The nanobody in this study covers a mostly helical patch on a nucleoside triphosphate pyrophosphatase from Pseudomonadota. Stretches from both ends of the enzyme's chain meet there, mixing aromatic and aliphatic side chains with charged ones. Every structure and binding effect described here, however plausible, is computed rather than measured.

Target sequence: MRNIILASASGIRLKILNDFGFNVKVEIANIDEDEIKNSLLAEKFTSFDISRALAETKAKKISNKINDQIVLGADQVLDLEGKIFNKPENMELAVNLLNRLSGKKHSLYSSICLSKNGSTIWMHTEQTVLKMKKLSDSFIKDYLQEIGLETIKKYGVYQIEGVGKDLFEEIKGDEYSVMGMPIKQLINYYKINEK

Starting nanobody: EVQLVESGGGLVQAGGSLRLFCAASGFTLSDAIIAWLRQAPGKRREWVALIDDDGDTDYADSVKDRFTISRDNAKNTVSLQMNSLKPEDTAIYFCARPQPFAPTLWGQGTQVTVSS

Folding the sequences together gives this model.
Amino acid sequence: MRNIILASASGIRLKILNDFGFNVKVEIANIDEDEIKNSLLAEKFTSFDISRALAETKAKKISNKINDQIVLGADQVLDLEGKIFNKPENMELAVNLLNRLSGKKHSLYSSICLSKNGSTIWMHTEQTVLKMKKLSDSFIKDYLQEIGLETIKKYGVYQIEGVGKDLFEEIKGDEYSVMGMPIKQLINYYKINEK
Amino acid sequence: EVQLVESGGGLVQAGGSLRLFCAASGFTLSDAIIAWLRQAPGKRREWVALIDDDGDTDYADSVKDRFTISRDNAKNTVSLQMNSLKPEDTAIYFCARPQPFAPTLWGQGTQVTVSS
Repeated sequence: MRNIILASASGIRLKILNDFGFNVKVEIANIDEDEIKNSLLAEKFTSFDISRALAETKAKKISNKINDQIVLGADQVLDLEGKIFNKPENMELAVNLLNRLSGKKHSLYSSICLSKNGSTIWMHTEQTVLKMKKLSDSFIKDYLQEIGLETIKKYGVYQIEGVGKDLFEEIKGDEYSVMGMPIKQLINYYKINEK
Repeated sequence: EVQLVESGGGLVQAGGSLRLFCAASGFTLSDAIIAWLRQAPGKRREWVALIDDDGDTDYADSVKDRFTISRDNAKNTVSLQMNSLKPEDTAIYFCARPQPFAPTLWGQGTQVTVSS
């Protein structure tokens, strides 16, 4: 029915799409996200722009390979006070990032892009604002040790769908967008174009 | 104990109607996303309809204009009104609660059989 190819390795994005009635095949785009991100940062593009560019690049790469099928690309960036934060490479950086997020608001920019035959059909970006609780030094240490460095390197300092949901005092925005899938906006696109 | 329980299935002639009910125990449906799915013998489970937390509804093409999903908060139920039933609608019907932070919760299913 609503057949799409997901150009993302994200199991949670796949689950969300399936839950909302999409028939999904996964085709992972092998792109150097850090290279693209750093190039765009050097040209002073915003977090909004970068999340869109990454989602679009993934969608286009796969839709260039697979003819006449709609490909969905997705990407999410974390923005604290105008600065993008990558997944920490070690525990010291993870502690530093959580200390910087503690008691503050940060934004997630979650972009999705539909592409067919190498051309963008539609794109949407959702901003969500999360206010993290004030976290004590001992809590941060215990929390990050519980998660473990390998998980932190793979998923960042929190996963909202896991133990990380309890870190937040306030979340302004859609929970599905926080997890990286603006699903209501995608469904609205399909309803409008299906009549 | 958290459960979804379906009811209202049975045998009906083609062109007839049935109403299925999905009742929740151990939690409130008023802000839950609820879907109906069905599985015919030898086939994969097929998504049928959904009502979201805002009350917006969505339907598979095969059931549009024949099926209506609705929520009754006073009874803590979601129902699926099925009109103009066809033999190809014969299946076990499940209600499910997709959850963003947990595995999907499934009912045990109710059999619908549409005879010609």

Numbering runs sequentially along each chain and follows no antibody scheme. Each step makes substitutions in the incumbent, meaning the best binder so far.

## Step 1: P100I/F101G

Q: Is binding to the target preserved, improved, or reduced following P100I/F101G?

A: Greatly reduced, by prediction. In the binder's CDR3 loop, Pro100 rests on target Tyr176, while Phe101 lies against target Ile160, Glu161, Lys165, Glu175 and Met179. The variant has no reliable modelled placement. Losing a proline and adding a glycine may loosen the loop too much. The starting design stays.

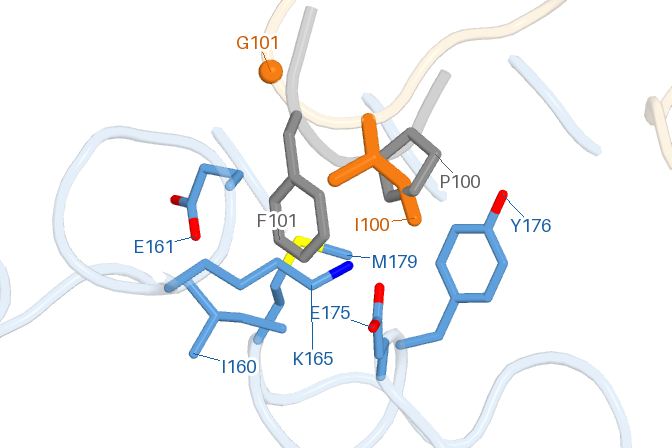
P100I/F101G near target Glu161, Tyr176 and Met179, with old side chains in gray, new ones in orange and target residues in blue. In every panel, a dashed line is a polar contact in that particular model; the text follows the consensus of the predictions, so the two can differ.

## Step 2: I33V/F101V

Q: Is it true that I33V/F101V would leave binding unaffected?

A: No, predicted binding rises, and this becomes the incumbent. In CDR1, Val33 keeps isoleucine's contacts with target Phe20 and Tyr176. Binder Val101 trades the ring's broad footprint for target Ile12 and Glu161, and neighbouring Pro100 now reaches target Ile16. A smaller residue may let CDR3 settle better, though neither substitution is tested alone.

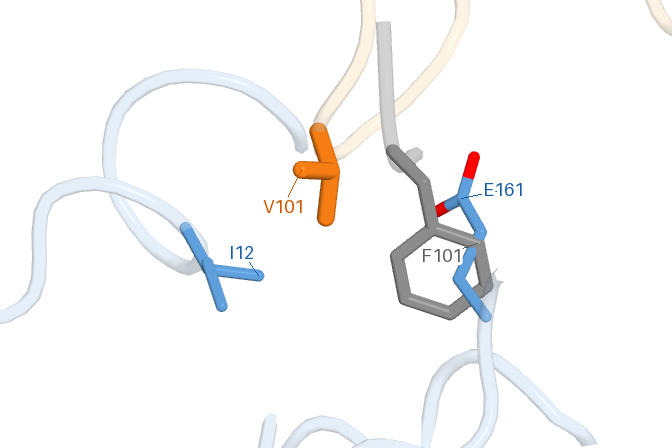
F101V beside target Ile12 and Glu161, with the old binder laid onto the new pose.

## Step 3: P100K

Q: Would ordering P100K give me a better binder than I have now?

A: No, a far worse one is predicted. Binder Pro100 nestles among target Ile16, Tyr176 and Met179, and with lysine there is no convincing complex. A long, charged side chain probably suits this largely nonpolar spot poorly, and the loop also loses proline's rigidity.

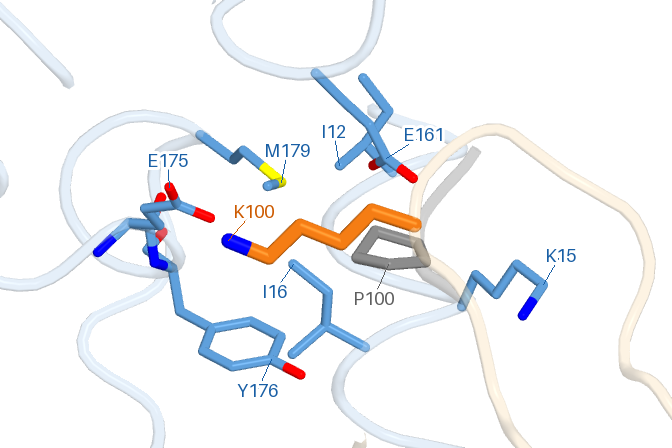
P100K overlaid on the earlier pose, near target Ile16, Tyr176 and Met179.

## Step 4: T57V/A102G

Q: What's the binding outcome of T57V/A102G?

A: A predicted reduction. Binder residue 57 bonds to target Lys191 through its backbone, so valine keeps that hydrogen bond, and residue 102 still only grazes target Lys15. Elsewhere, binder Val101 loses target Ile12, and binder Thr104 loses its hydrogen bond to target Lys15. Glycine may unsettle CDR3, but the two effects cannot be separated.

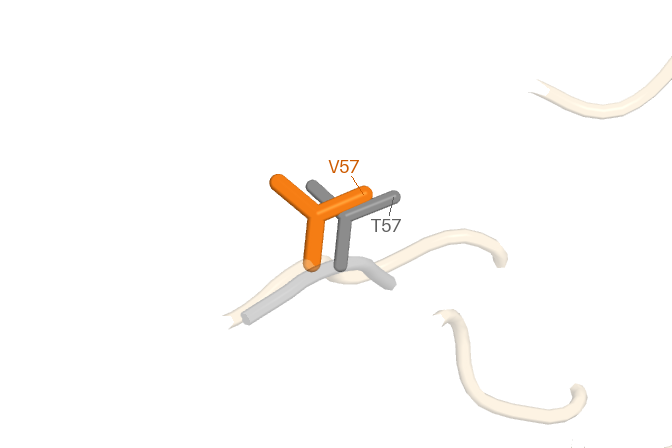
T57V on the binder, with no target residue close enough to draw.

## Step 5: D58F

Q: Does D58F preserve, improve, or reduce binding?

A: It sharply reduces predicted binding. Asp58, in CDR2, forms a salt bridge with target Arg2 and leans on target Lys191. Phenylalanine offers no negative charge to these basic neighbours, which may be why the variant cannot be placed with confidence.

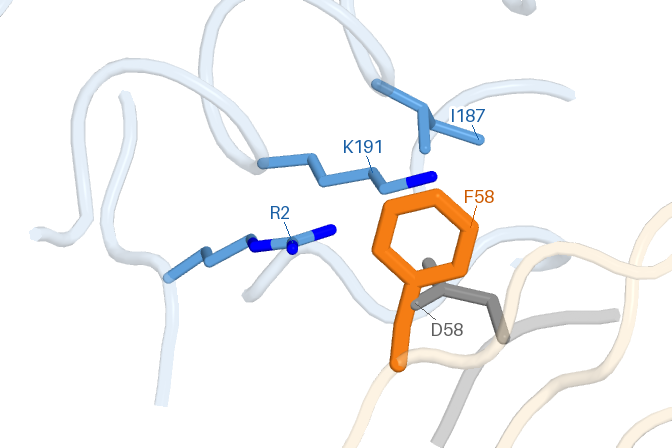
D58F with target Arg2, Ile187 and Lys191.

## Step 6: T104L

Q: Would T104L leave binding unaffected?

A: No, computed binding drops steeply. Binder Thr104 hydrogen-bonds to target Lys15, whereas leucine, lacking a hydroxyl, sits against target Asp19. Some contacts appear elsewhere, but framework Trp47 loses both its hydrogen bond to the target's Asp19 backbone and its contact with target Phe20, and binder Pro100 leaves target Ile16. The disturbance seems to spread well beyond the substituted site.

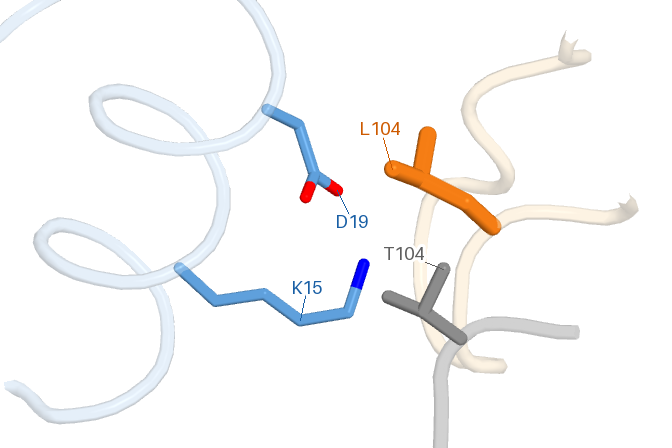
T104L beside target Lys15 and Asp19.

## Step 7: P100D

Q: Would P100D give me a better binder?

A: No, the prediction is a much worse binder, with no dependable bound arrangement. Where proline meets target Ile16, Tyr176 and Met179, aspartate would probably have to shed water for little return. Both charges now fare badly here, suggesting that the site prefers a nonpolar residue, proline's shape, or both.

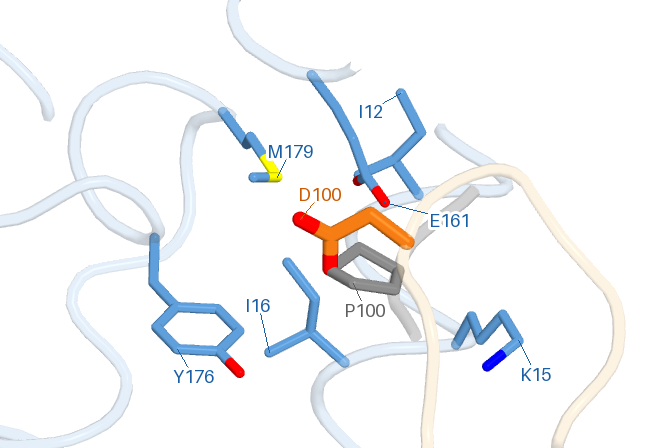
P100D superimposed on the earlier pose, near target Ile16, Glu161, Tyr176 and Met179.

## Step 8: D52P

Q: What happens to binding with D52P?

A: A large predicted reduction, and the complex becomes uncertain. Binder Asp52 only brushes target Phe20 and Lys184, so its contacts do not explain the result. Proline restricts the backbone and removes an amide hydrogen, which could distort CDR2.

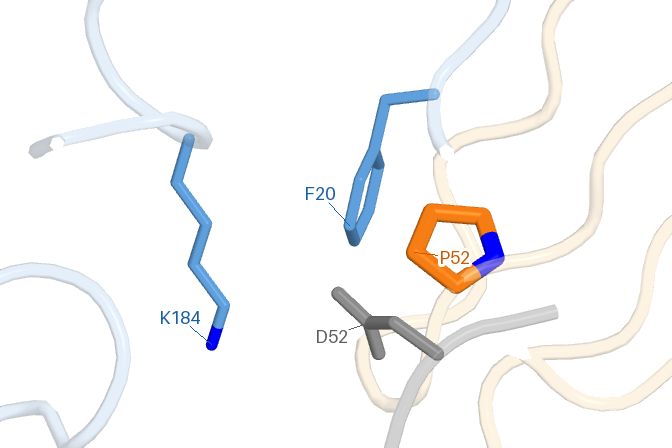
D52P near target Phe20 and Lys184.

## Step 9: D53N/D54R

Q: Is binding preserved, improved, or reduced following D53N/D54R?

A: Heavily reduced in the prediction, with no trustworthy placement. Binder Asp53 and Asp54 both form salt bridges with target Lys184. Neutralizing one and reversing the other removes both acidic partners and plausibly sets arginine against a like charge.

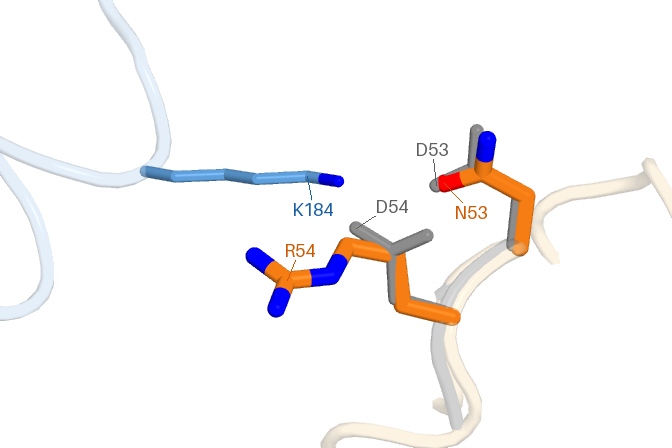
D53N/D54R laid onto the earlier pose beside target Lys184.

## Step 10: P100W/V101D

Q: Is it true that P100W/V101D would make no difference to binding?

A: No, expected binding falls a long way, and no clear complex emerges. Tryptophan may be too bulky for proline's place among target Ile16, Tyr176 and Met179. Aspartate brings a negative charge to where valine touches target Ile12 and the already acidic Glu161. Either could be responsible.

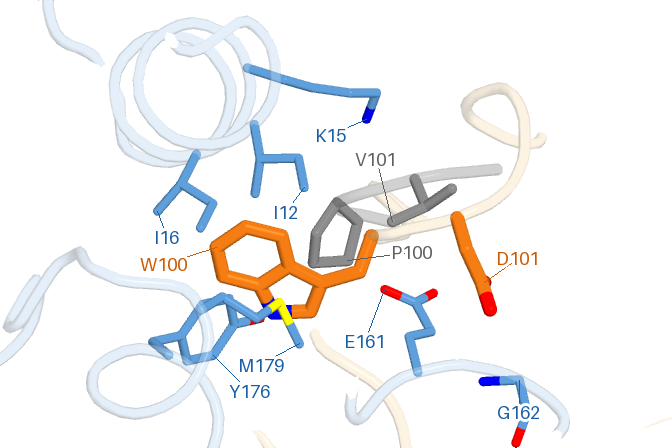
P100W/V101D overlaid on the earlier pose, with target Ile12, Ile16, Glu161, Tyr176 and Met179.

## Step 11: P98H

Q: If I order P98H, do I get a better binder?

A: No, a far weaker one is expected. Binder Pro98 rests against target Asp19, and the histidine variant finds no well-defined position on the target. Histidine can in principle pair with an aspartate, so the loss may reflect proline's role in shaping CDR3.

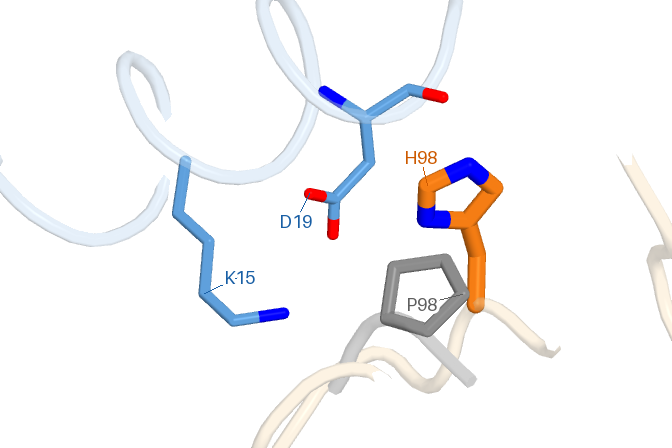
P98H next to target Lys15 and Asp19.

## Step 12: D54N/A102L

Q: What's the binding outcome of D54N/A102L?

A: A reduction in modelled binding. Binder Asp54's salt bridge to target Lys184 dwindles to a glancing contact with asparagine, while Leu102, like alanine, hardly reaches target Lys15. The lost charge pairing is a reasonable explanation, although leucine may contribute.

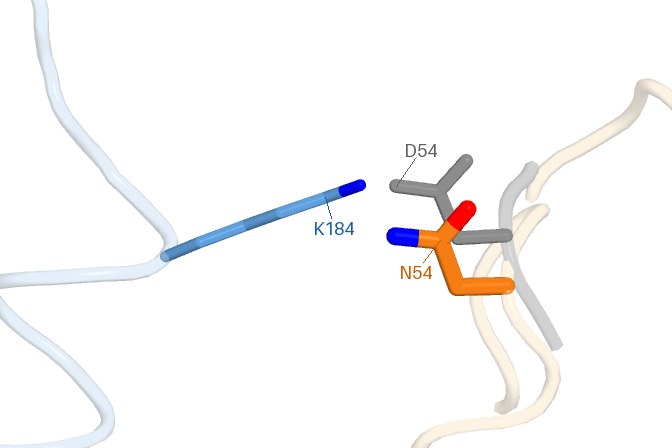
D54N beside target Lys184.

## Step 13: D58W/A102D

Q: Does binding hold, improve, or decline following D58W/A102D?

A: It is predicted to decline sharply. Binder Trp58 spreads across target Arg2, Ile187, Tyr190 and Lys191 and hydrogen-bonds to the target's Phe20 backbone, but the salt bridge is gone. Binder Asp102 only skims target Lys15, while binder Pro100 loses target Ile16 and binder Thr104 loses its bond to that lysine. The added packing apparently cannot cover these losses.

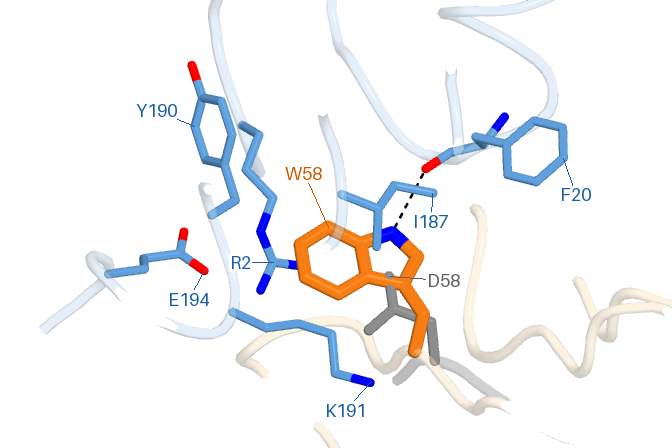
D58W among target Arg2, Phe20, Ile187, Tyr190 and Lys191.

## Step 14: T104Y

Q: Would binding be unaffected by T104Y?

A: No, predicted binding plunges, leaving the binder's placement in doubt. Threonine's hydroxyl bonds to target Lys15 from close to the backbone. Tyrosine carries its hydroxyl at the far end of a large ring, probably in the wrong place to do the same job.

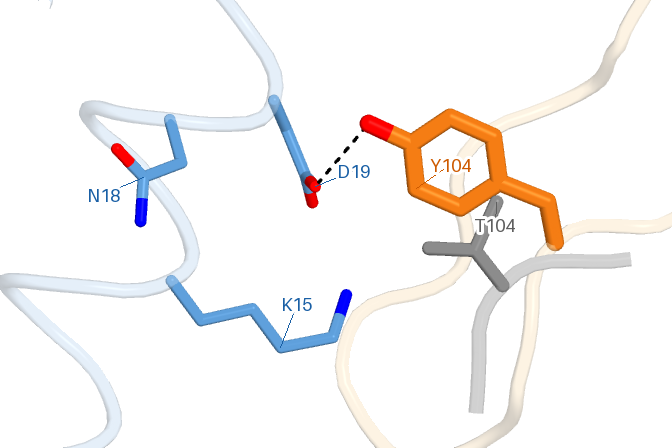
T104Y near target Lys15, Asn18 and Asp19.

## Step 15: V101T

Q: Would ordering V101T give me a better binder than the incumbent?

A: Yes, a better binder is predicted, and it replaces the step 2 design. Valine touches target Ile12 and Glu161, while threonine here keeps only Glu161. The side chains are nearly the same shape, and a hydroxyl may suit the acidic neighbour better than a methyl, though the contacts alone do not explain the gain.

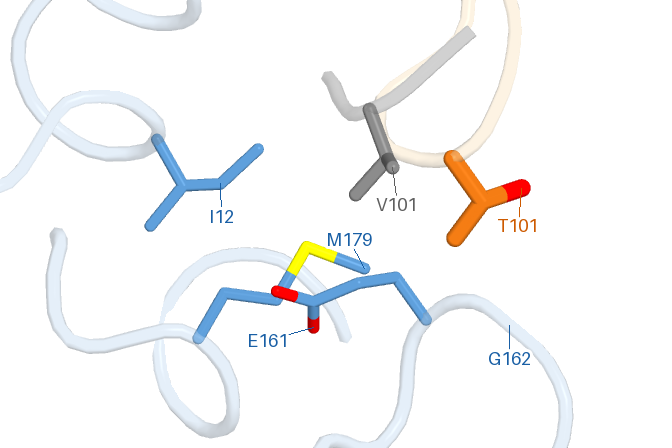
V101T with target Ile12, Glu161, Gly162 and Met179.

## Step 16: L50A/T104N

Q: What does L50A/T104N do to binding?

A: It brings a large predicted reduction. Binder Asn104 hydrogen-bonds to target Lys15 and Asp19, which Thr104 only grazes in this incumbent. However, binder Ala50 loses leucine's contact with target Phe20. The nanobody shifts, and its Trp47 and Asp61 lose hydrogen bonds to the target backbone at Asp19 and Met1, respectively. New polar contacts seem a poor trade for that hydrophobic support, though neither substitution is isolated.

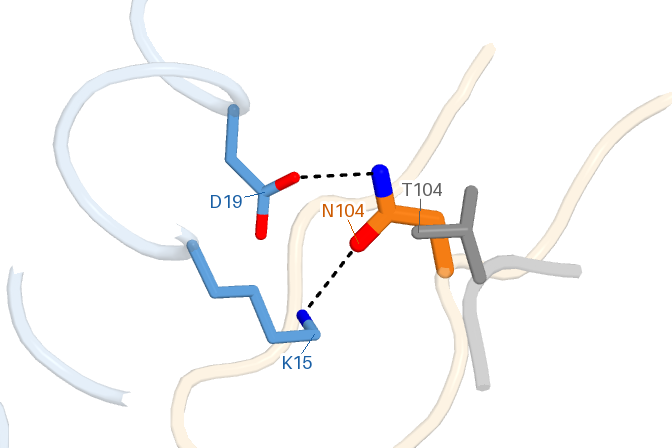
T104N beside target Lys15 and Asp19.

## Step 17: D53W

Q: Is binding preserved, improved, or reduced following D53W?

A: Improved, by prediction, and the substitution is kept. Binder residue 53 gives up its salt bridge to target Lys184 and lays a broad ring against target Asp174, Tyr176, Ile183 and Lys184. Binder Asp52 and Asp56 now form salt bridges with that lysine. The swap probably pays because it adds packing while neighbouring acids take over the charge pairing.

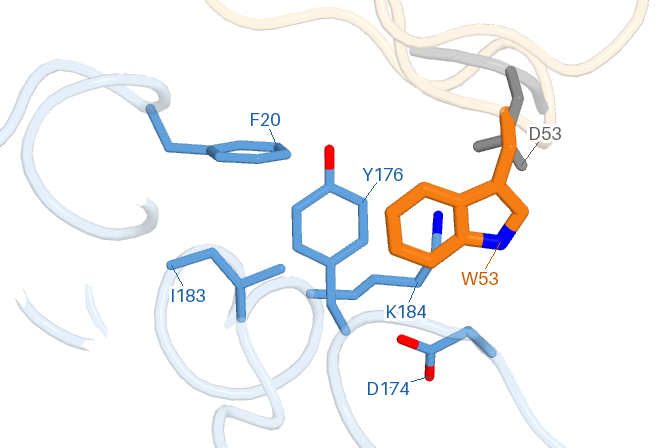
D53W among target Phe20, Asp174, Tyr176, Ile183 and Lys184.

## The resulting design

The best design overall is the one from step 17. It carries I33V/D53W/F101T relative to the start, is predicted to bind far better, and has a confidently modelled interface.

Final nanobody: EVQLVESGGGLVQAGGSLRLFCAASGFTLSDAVIAWLRQAPGKRREWVALIDWDGDTDYADSVKDRFTISRDNAKNTVSLQMNSLKPEDTAIYFCARPQPTAPTLWGQGTQVTVSS

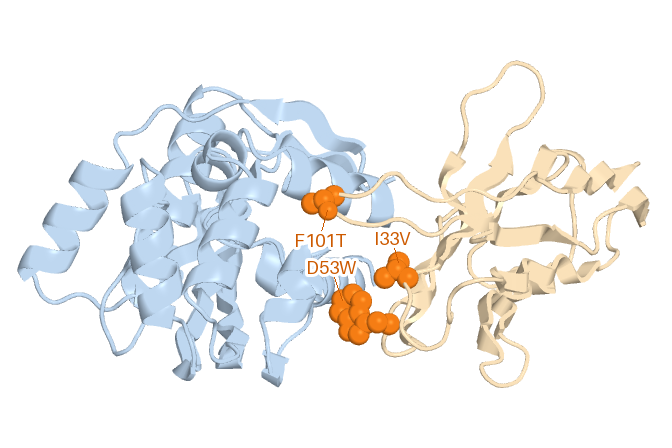
The whole final complex, with the target in pale blue, the binder in pale orange and side chains that differ from the start as orange spheres.

## What this target wants

The predictions favor a hydrophobic centre, with binder Val33, Trp47 and Leu50 gathered around target Phe20, and binder Trp53 extending the packing over target Tyr176 and Ile183. Alongside it they favor an acidic CDR2, with Asp52, Asp54 and Asp56 pairing with target Lys184, and binder Asp58 with target Arg2.

In CDR3, they favor prolines at 98 and 100 and small polar residues at 101 and 104. In the final model, binder Pro100 fits against target Ile16, Glu161, Tyr176 and Met179, while binder Thr101 and Thr104 hydrogen-bond to target Glu161 and Lys15, respectively.

The changes to avoid, on these predictions, are charge at binder position 100, bulk at 104, proline at 52 and an aromatic ring in place of Asp58. Shrinking binder Leu50, replacing Ala102 or removing the charge of Asp54 also looks risky, though each is seen only in a paired substitution. Extra contacts appear to help when the existing packing and charge pairing survive the change.